The target was a bacterial S23 ribosomal protein: MNKFTFFDLRVYQESKALVKEVYKLLKKFPKFEVYALGDQLRRAVISVPSNIAEGSGRFSIKEKIHFIEIAYGSLAELLCQLDIAYDLDYITKEEFENEQERINVIGKQLSGLRSSFEKQLQPANR

The starting design was a 66-residue minibinder: MDEELSRRIVRILRRQFRRFLRAFRRAGARFGGSSDDYHEVFWDHLSDFRKKVKAEVRREIRKARR

The predicted pose of the binder on its target:
């Protein structure tokens, strides 16, 4: 089982669950946010699984790392946007904290995956 | 008016996040390939950045609610 498929990755599955949860939260936003903060949130959260999938399809280890880093940046951007949504009273403290925990778990998984690929680029450290 | 506030908030978010990413890349992103603590370093810097963004946005919200 040396072949990597993004459909079997736990991090990809968790990122899809995050998309679903954020879309539920977006339904509660005022209509004027559809093309403002709501659009930003949607773009950031969809970017996470999209870049995980893109990286998994690349043969170059450097390209895989690149797409993981993009996905990671999207998680950070999403967290900031959700934090602001909480400040605007669009989501509750509990809702923000639940998504913050999901984002943290996914971030740790991406960091671990990135570290694994980085070791494949480096000469063996023996 | 609420739409104008929302546009200002989006502008703040985008500007400040780009500044954060540039600062992180200079400080360690080009060296982070060998770091096992990439997650912790990134999120530590992000924590300070979030505080800055929230303060600016909260001020805009207070102005709009007066």
């Amino acid at each position: 089982m040396n072949k990597f498929t993004f459909f079997d990755l736990r991090v990809y599955q968790e990122s899809k669950a995050l998309v679903k949860e954020v879309y539920k939260l977006l339904k509660k936003f005022p209509k004027f946010e559809v093309y403002a903060l709501g659009d930003q949130l949607r773009r950031a959260v969809i970017s996470v699984p999209s870049n995980i999938a893109e990286g998994s399809g690349r043969f170059s280890i450097k390209e895989k790392i690149h797409f993981i880093e993009i996905a990671y940046g999207s998680l950070a951007e999403l967290l900031c946007q959700l934090d602001i949504a909480y400040d605007l009273d669009y989501i509750t403290k509990e809702e923000f904290e639940n998504e913050q925990e999901r984002i943290n778990v996914i971030g740790k998984q991406l960091s671990g995956l990135r570290s694994s690929f980085e070791k494949q680029l480096q000469p063996a450290n023996r | 008016m609420d739409e104008e506030l929302s546009r200002r908030i989006v502008r703040i978010l985008r500007r400040q996040f780009r500044r954060f990413l540039r600062a992180f890349r200079r400080a360690g992103a080009r060296f982070g390939g060998s770091s096992d603590d990439y997650h912790e370093v990134f999120w530590d810097h992000l924590s300070d950045f979030r505080k800055k963004v929230k303060a600016e946005v909260r001020r805009e919200i207070r102005k709009a609610r007066r």

The binder's two helices lay across a mostly helical site. Its nonpolar middle comprised target A76, L79, C80, I84 and L88, bordered by acidic D83 and D87. Target F32 and E33 marked one end, and Y72, N104 and R114 the other. All structures and binding effects here came from computation, not experiment. Every edit refers to a binder residue.

The first variant was S6->D/Y38->I/V53->I. In helix 1, S6 had touched target F32 and hydrogen-bonded to E33. In helix 2, Y38 had met target Y72 and R114, and V53 had met I84. With these edits, the modeled complex seemed about as tightly bound, so the starting design remained the current lead. D6 put a negative charge beside target E33, and both isoleucines only grazed the target. The contacts did not explain why this was tolerated.

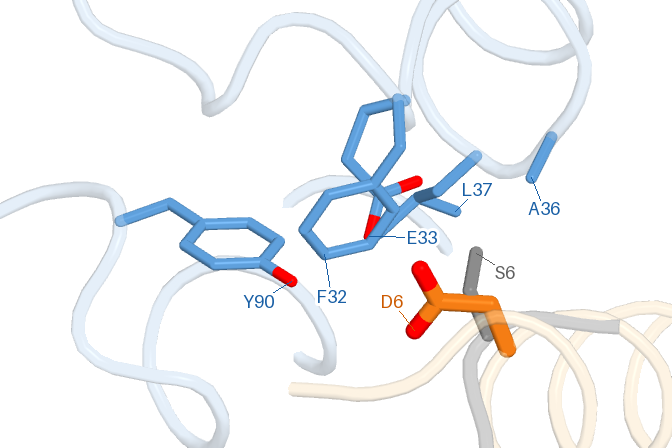
S6->D near target F32 and E33, with the old side chain gray, the new one orange and target residues blue. Throughout, dashed lines are the polar contacts of just the one model drawn; the text follows the consensus of the predictions, so the two can differ.

A29->E/R50->I changed an alanine without lasting contacts and an arginine that had touched target L79 and C80 and formed a salt bridge with D83. This variant was predicted to bind about as well as the current lead and was set aside. E29 stayed off the interface, while I50 rested against all three target residues, perhaps making up for the lost charge pair.

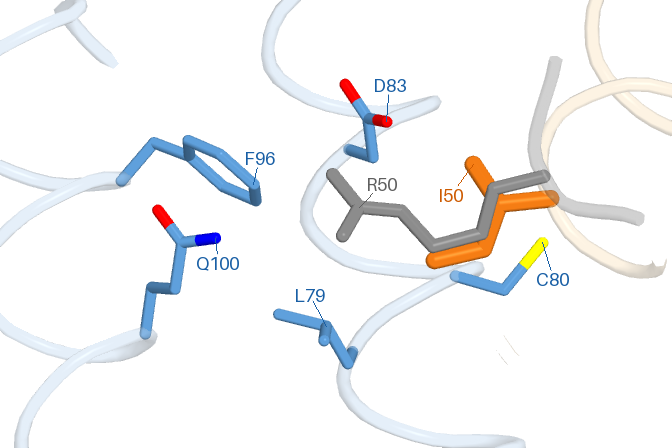
R50->I beside target L79, C80 and D83.

I9->Q/R58->D replaced a nonpolar contact with target L88 and a salt bridge to target D87. The prediction: a far worse binder. No reliable bound arrangement emerged. A polar amide beside leucine and an acid facing another acid were both plausible causes, but they could not be separated.

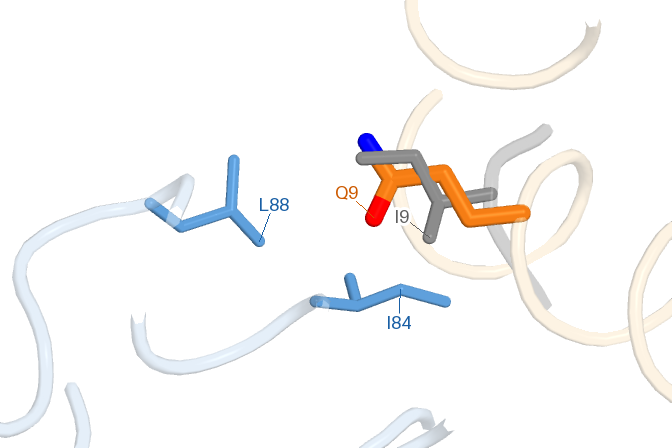
I9->Q near target I84 and L88.

H39->E removed a helix 2 histidine that had hydrogen-bonded to target Y72 and N104 and lain against G107 and K108. As modeled, it appeared to leave binding essentially unaffected, and it was not kept. E39 merely brushed target Y72, K108 and S111, suggesting that the histidine's bonds added little net benefit. Interface hydrogen bonds often just replace bonds to water.

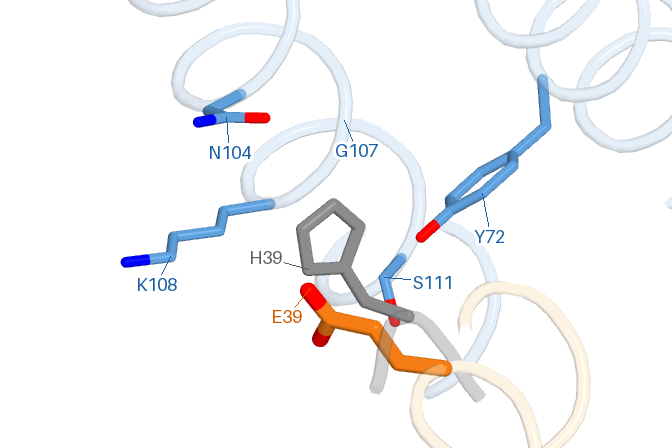
H39->E among target Y72, N104 and K108.

E3->D shortened a helix 1 side chain that had only skimmed target F32. The computed complex seemed about as tightly bound, and the current lead stood. D3 kept both the charge and the marginal contact, which probably explained the small effect.

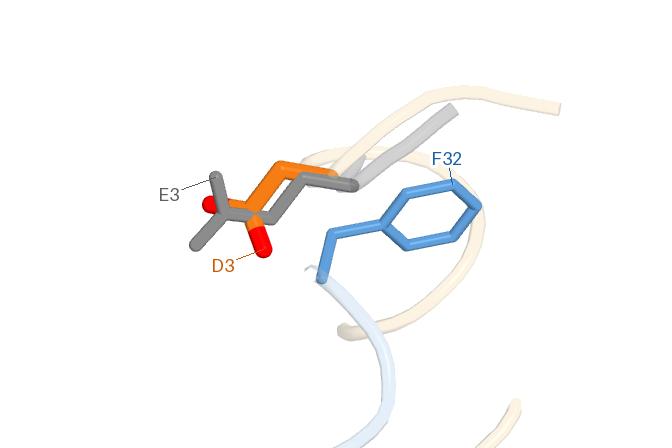
E3->D near target F32.

M1->P altered the N-terminal residue, which had no persistent contact with the target. This variant was predicted to be a better binder than the current lead and replaced it. P1 made no persistent contact either, so the interface offered no direct explanation.

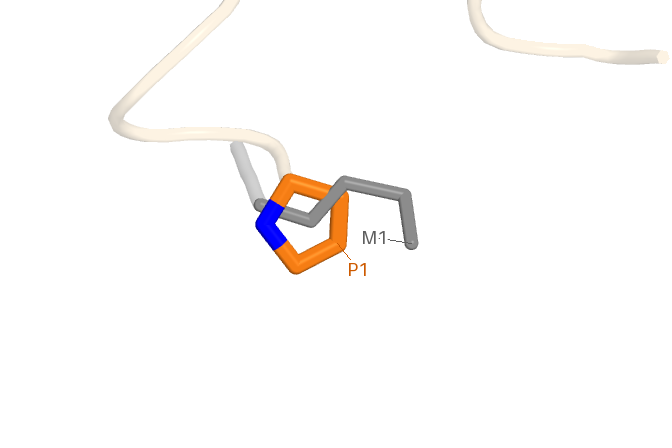
M1->P, with no target residue close enough to draw.

L21->G removed a helix 1 side chain that had grazed target G73. The computed result: little change in binding, so L21 stayed. G21 lost that contact, and nearby packing shifted. Binder F17 moved from target G73 to A76 and C80, while L13 left target C80 and Q81. The leucine was apparently peripheral.

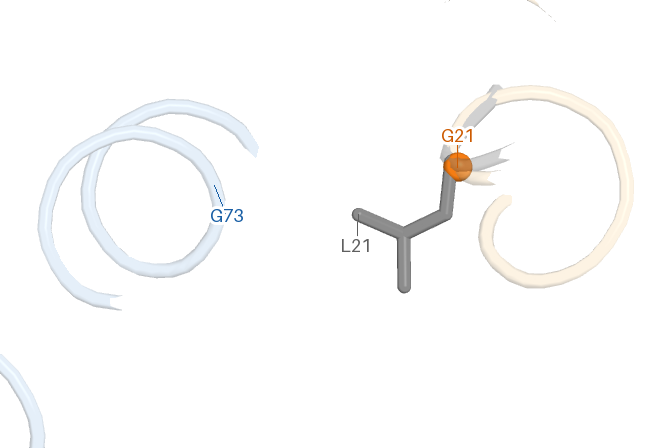
L21->G near target G73.

F49->M/R58->M replaced a helix 2 ring lying on target C80 and the arginine paired with target D87. In the model, binding appeared largely unaffected, and neither edit was adopted. M49 reached target A76 and C80, whereas M58 had no lasting partner. A flexible nonpolar chain could seemingly stand in for the ring, and the R58 salt bridge looked dispensable here.

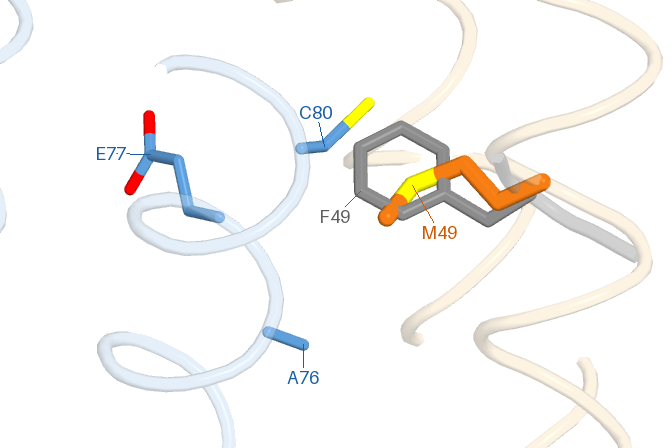
F49->M beside target A76, E77 and C80.

E3->S trimmed a glutamate that, in the current lead, rested on target F32. With this edit, the predicted complex seemed about as tightly bound, and E3 remained. S3 hardly reached the ring, suggesting that the glutamate's contact was worth little.

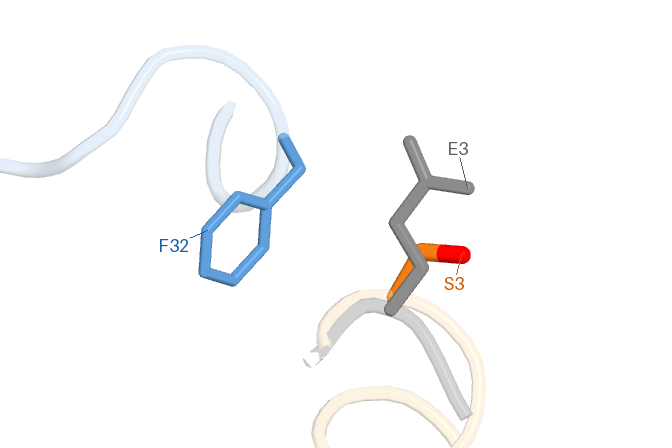
E3->S near target F32.

S6->D was next made alone, replacing the serine that touched target F32 and hydrogen-bonded to E33. This variant was predicted to be a far worse binder than the current lead. D6 still met F32 but sat close to the like-charged E33, and binder V10 lost target A36. Repulsion in place of a hydrogen bond was a likely cause. Its cost apparently depended on context, since the same edit had been tolerated in the starting design alongside Y38->I/V53->I.

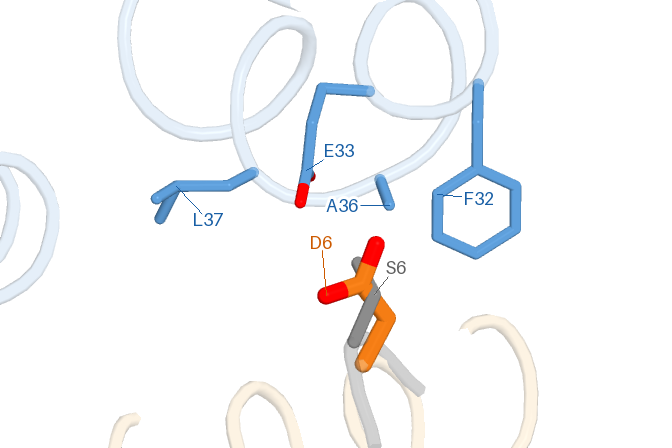
S6->D among target F32, E33 and A36.

F24->W/R50->Y/R58->H changed a phenylalanine without steady contacts and the arginines paired with target D83 and D87. The modeled outcome: a worse binder. W24 reached target E69, Y50 lay against L79, C80 and D83, and H58 hydrogen-bonded to D87. Binder S35 also lost its hold on target S111. Each arginine had been replaced before without penalty, so losing both salt bridges together might have mattered, although the added bulk could also have been responsible.

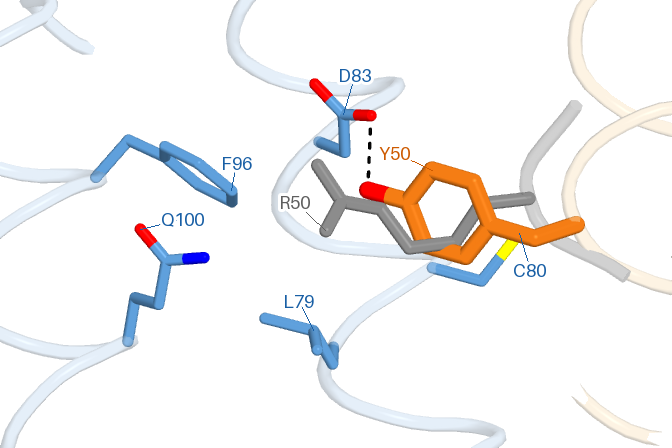
R50->Y beside target L79, C80 and D83.

S6->M exchanged the small hydrogen-bonding partner of target E33 for a long nonpolar chain. As modeled, it appeared to impair binding severely. M6 touched target F32, E33, A36 and L88, but the hydrogen bond was gone. Wider contact was not enough, perhaps because it covered the target's carboxylate without offering a polar partner.

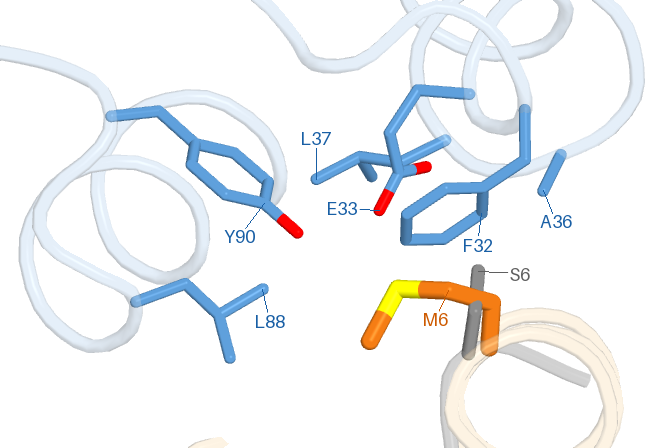
S6->M among target F32, E33, A36 and L88.

E3->L/Y38->F altered the glutamate on target F32 and the tyrosine on target Y72, S111 and R114. The computed complex seemed more tightly bound, and this variant became the current lead. L3 lay against F32, F38 kept only Y72, and binder V10 and L13 gained target L37 and I84, respectively. Less polar side chains plausibly suited the two target rings, but neither edit was tested alone.

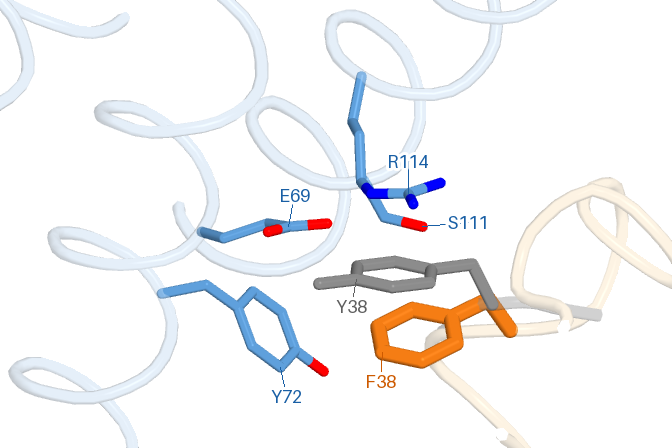
Y38->F near target Y72, S111 and R114.

V10->I/F17->H/F42->I edited three well-engaged positions. V10 had touched target A36, L37 and Q40, F17 had covered A76, E77 and C80, and F42 had met Y72 and A76. The variant was predicted to be about as good a binder as the current lead and was not retained. I10 preserved its contacts, while H17 kept only E77 and I42 only Y72. New contacts from binder L13 to target C80 and from F20 to A76 may have compensated.

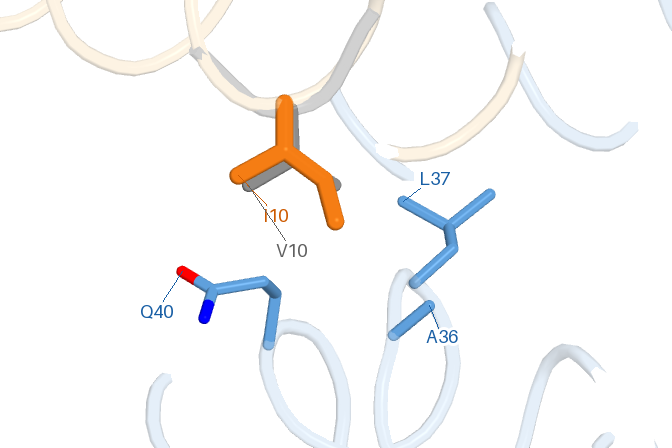
V10->I beside target A36, L37 and Q40.

S6->V/F31->Q/V57->A replaced the serine bonded to target E33, a loop residue without lasting contacts, and a valine on target I84. The prediction: a much worse binder. V6 touched target F32, E33, A36 and L37 but made no hydrogen bond, Q31 stayed clear, and A57 scarcely reached I84. The earlier single edits made position 6 a suspect, though thinner packing at 57 could have contributed.

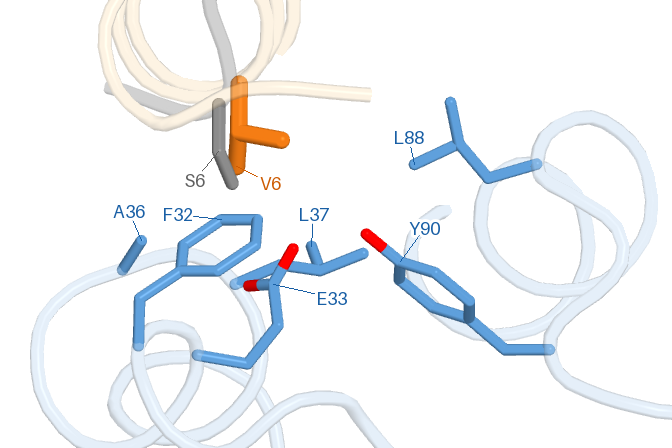
S6->V among target F32, E33, A36 and L37.

P1->M/F42->W/I61->L changed a proline that had brushed target F32, L88 and Y90, the ring on target Y72 and A76, and an isoleucine on L88. In the model, these edits appeared to enhance binding, and all were kept. M1 now rested on F32 and L88, and L61 retained L88. W42 touched target Y72, L75 and A76 and hydrogen-bonded to the Y72 backbone. Tryptophan's larger ring and NH donor offered a plausible explanation, but its share was not isolated. Position 1 had also returned to methionine, so the earlier gain from proline was no general rule.

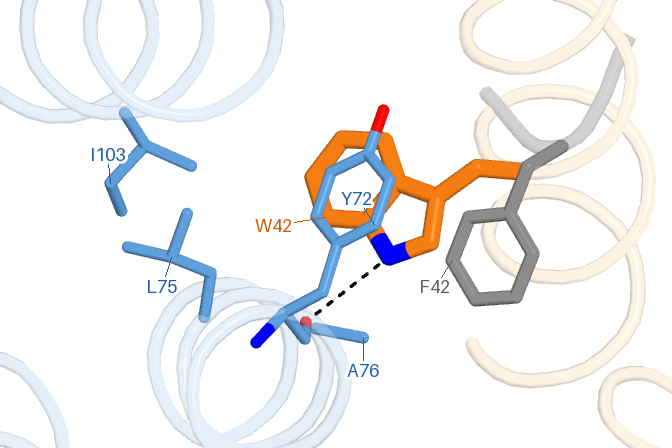
F42->W among target Y72, L75, A76 and I103.

That variant was the best overall, predicted to bind far better than the start, and its net edits were E3->L/Y38->F/F42->W/I61->L: MDLELSRRIVRILRRQFRRFLRAFRRAGARFGGSSDDFHEVWWDHLSDFRKKVKAEVRRELRKARR

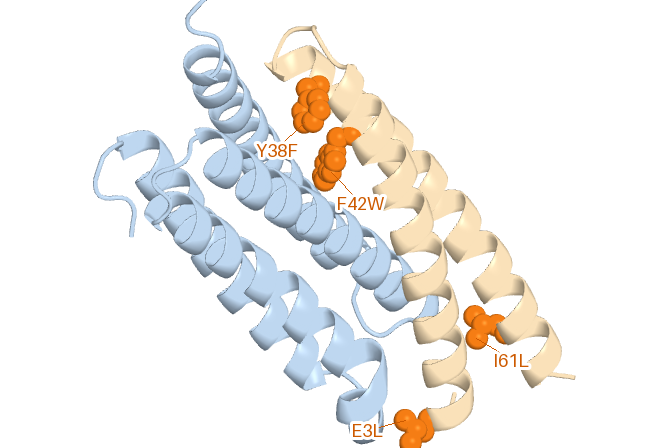
The final complex, with the target pale blue, the binder pale orange and side chains that differ from the start as orange spheres.

Against this target, the predictions favored a long nonpolar face with well-placed polar partners. Binder L13, L46, F49, V53 and V57 covered the target's middle, while I9 and L61 met L88. The best design also had leucine at 3 against target F32, and phenylalanine at 38 and tryptophan at 42 around target Y72, although these were supported only in combination. The clearest preference was for serine at 6, small and able to hydrogen-bond to target E33. Binder R50 and K54 supplied positive charge toward target D83 and D87, while positions 21 and 39 each tolerated a substantial change. The predictions argued against nonpolar residues at 6 and, depending on context, aspartate there. They also disfavored a polar residue at 9 combined with an acid at 58, and replacing both R50 and R58 while enlarging position 24.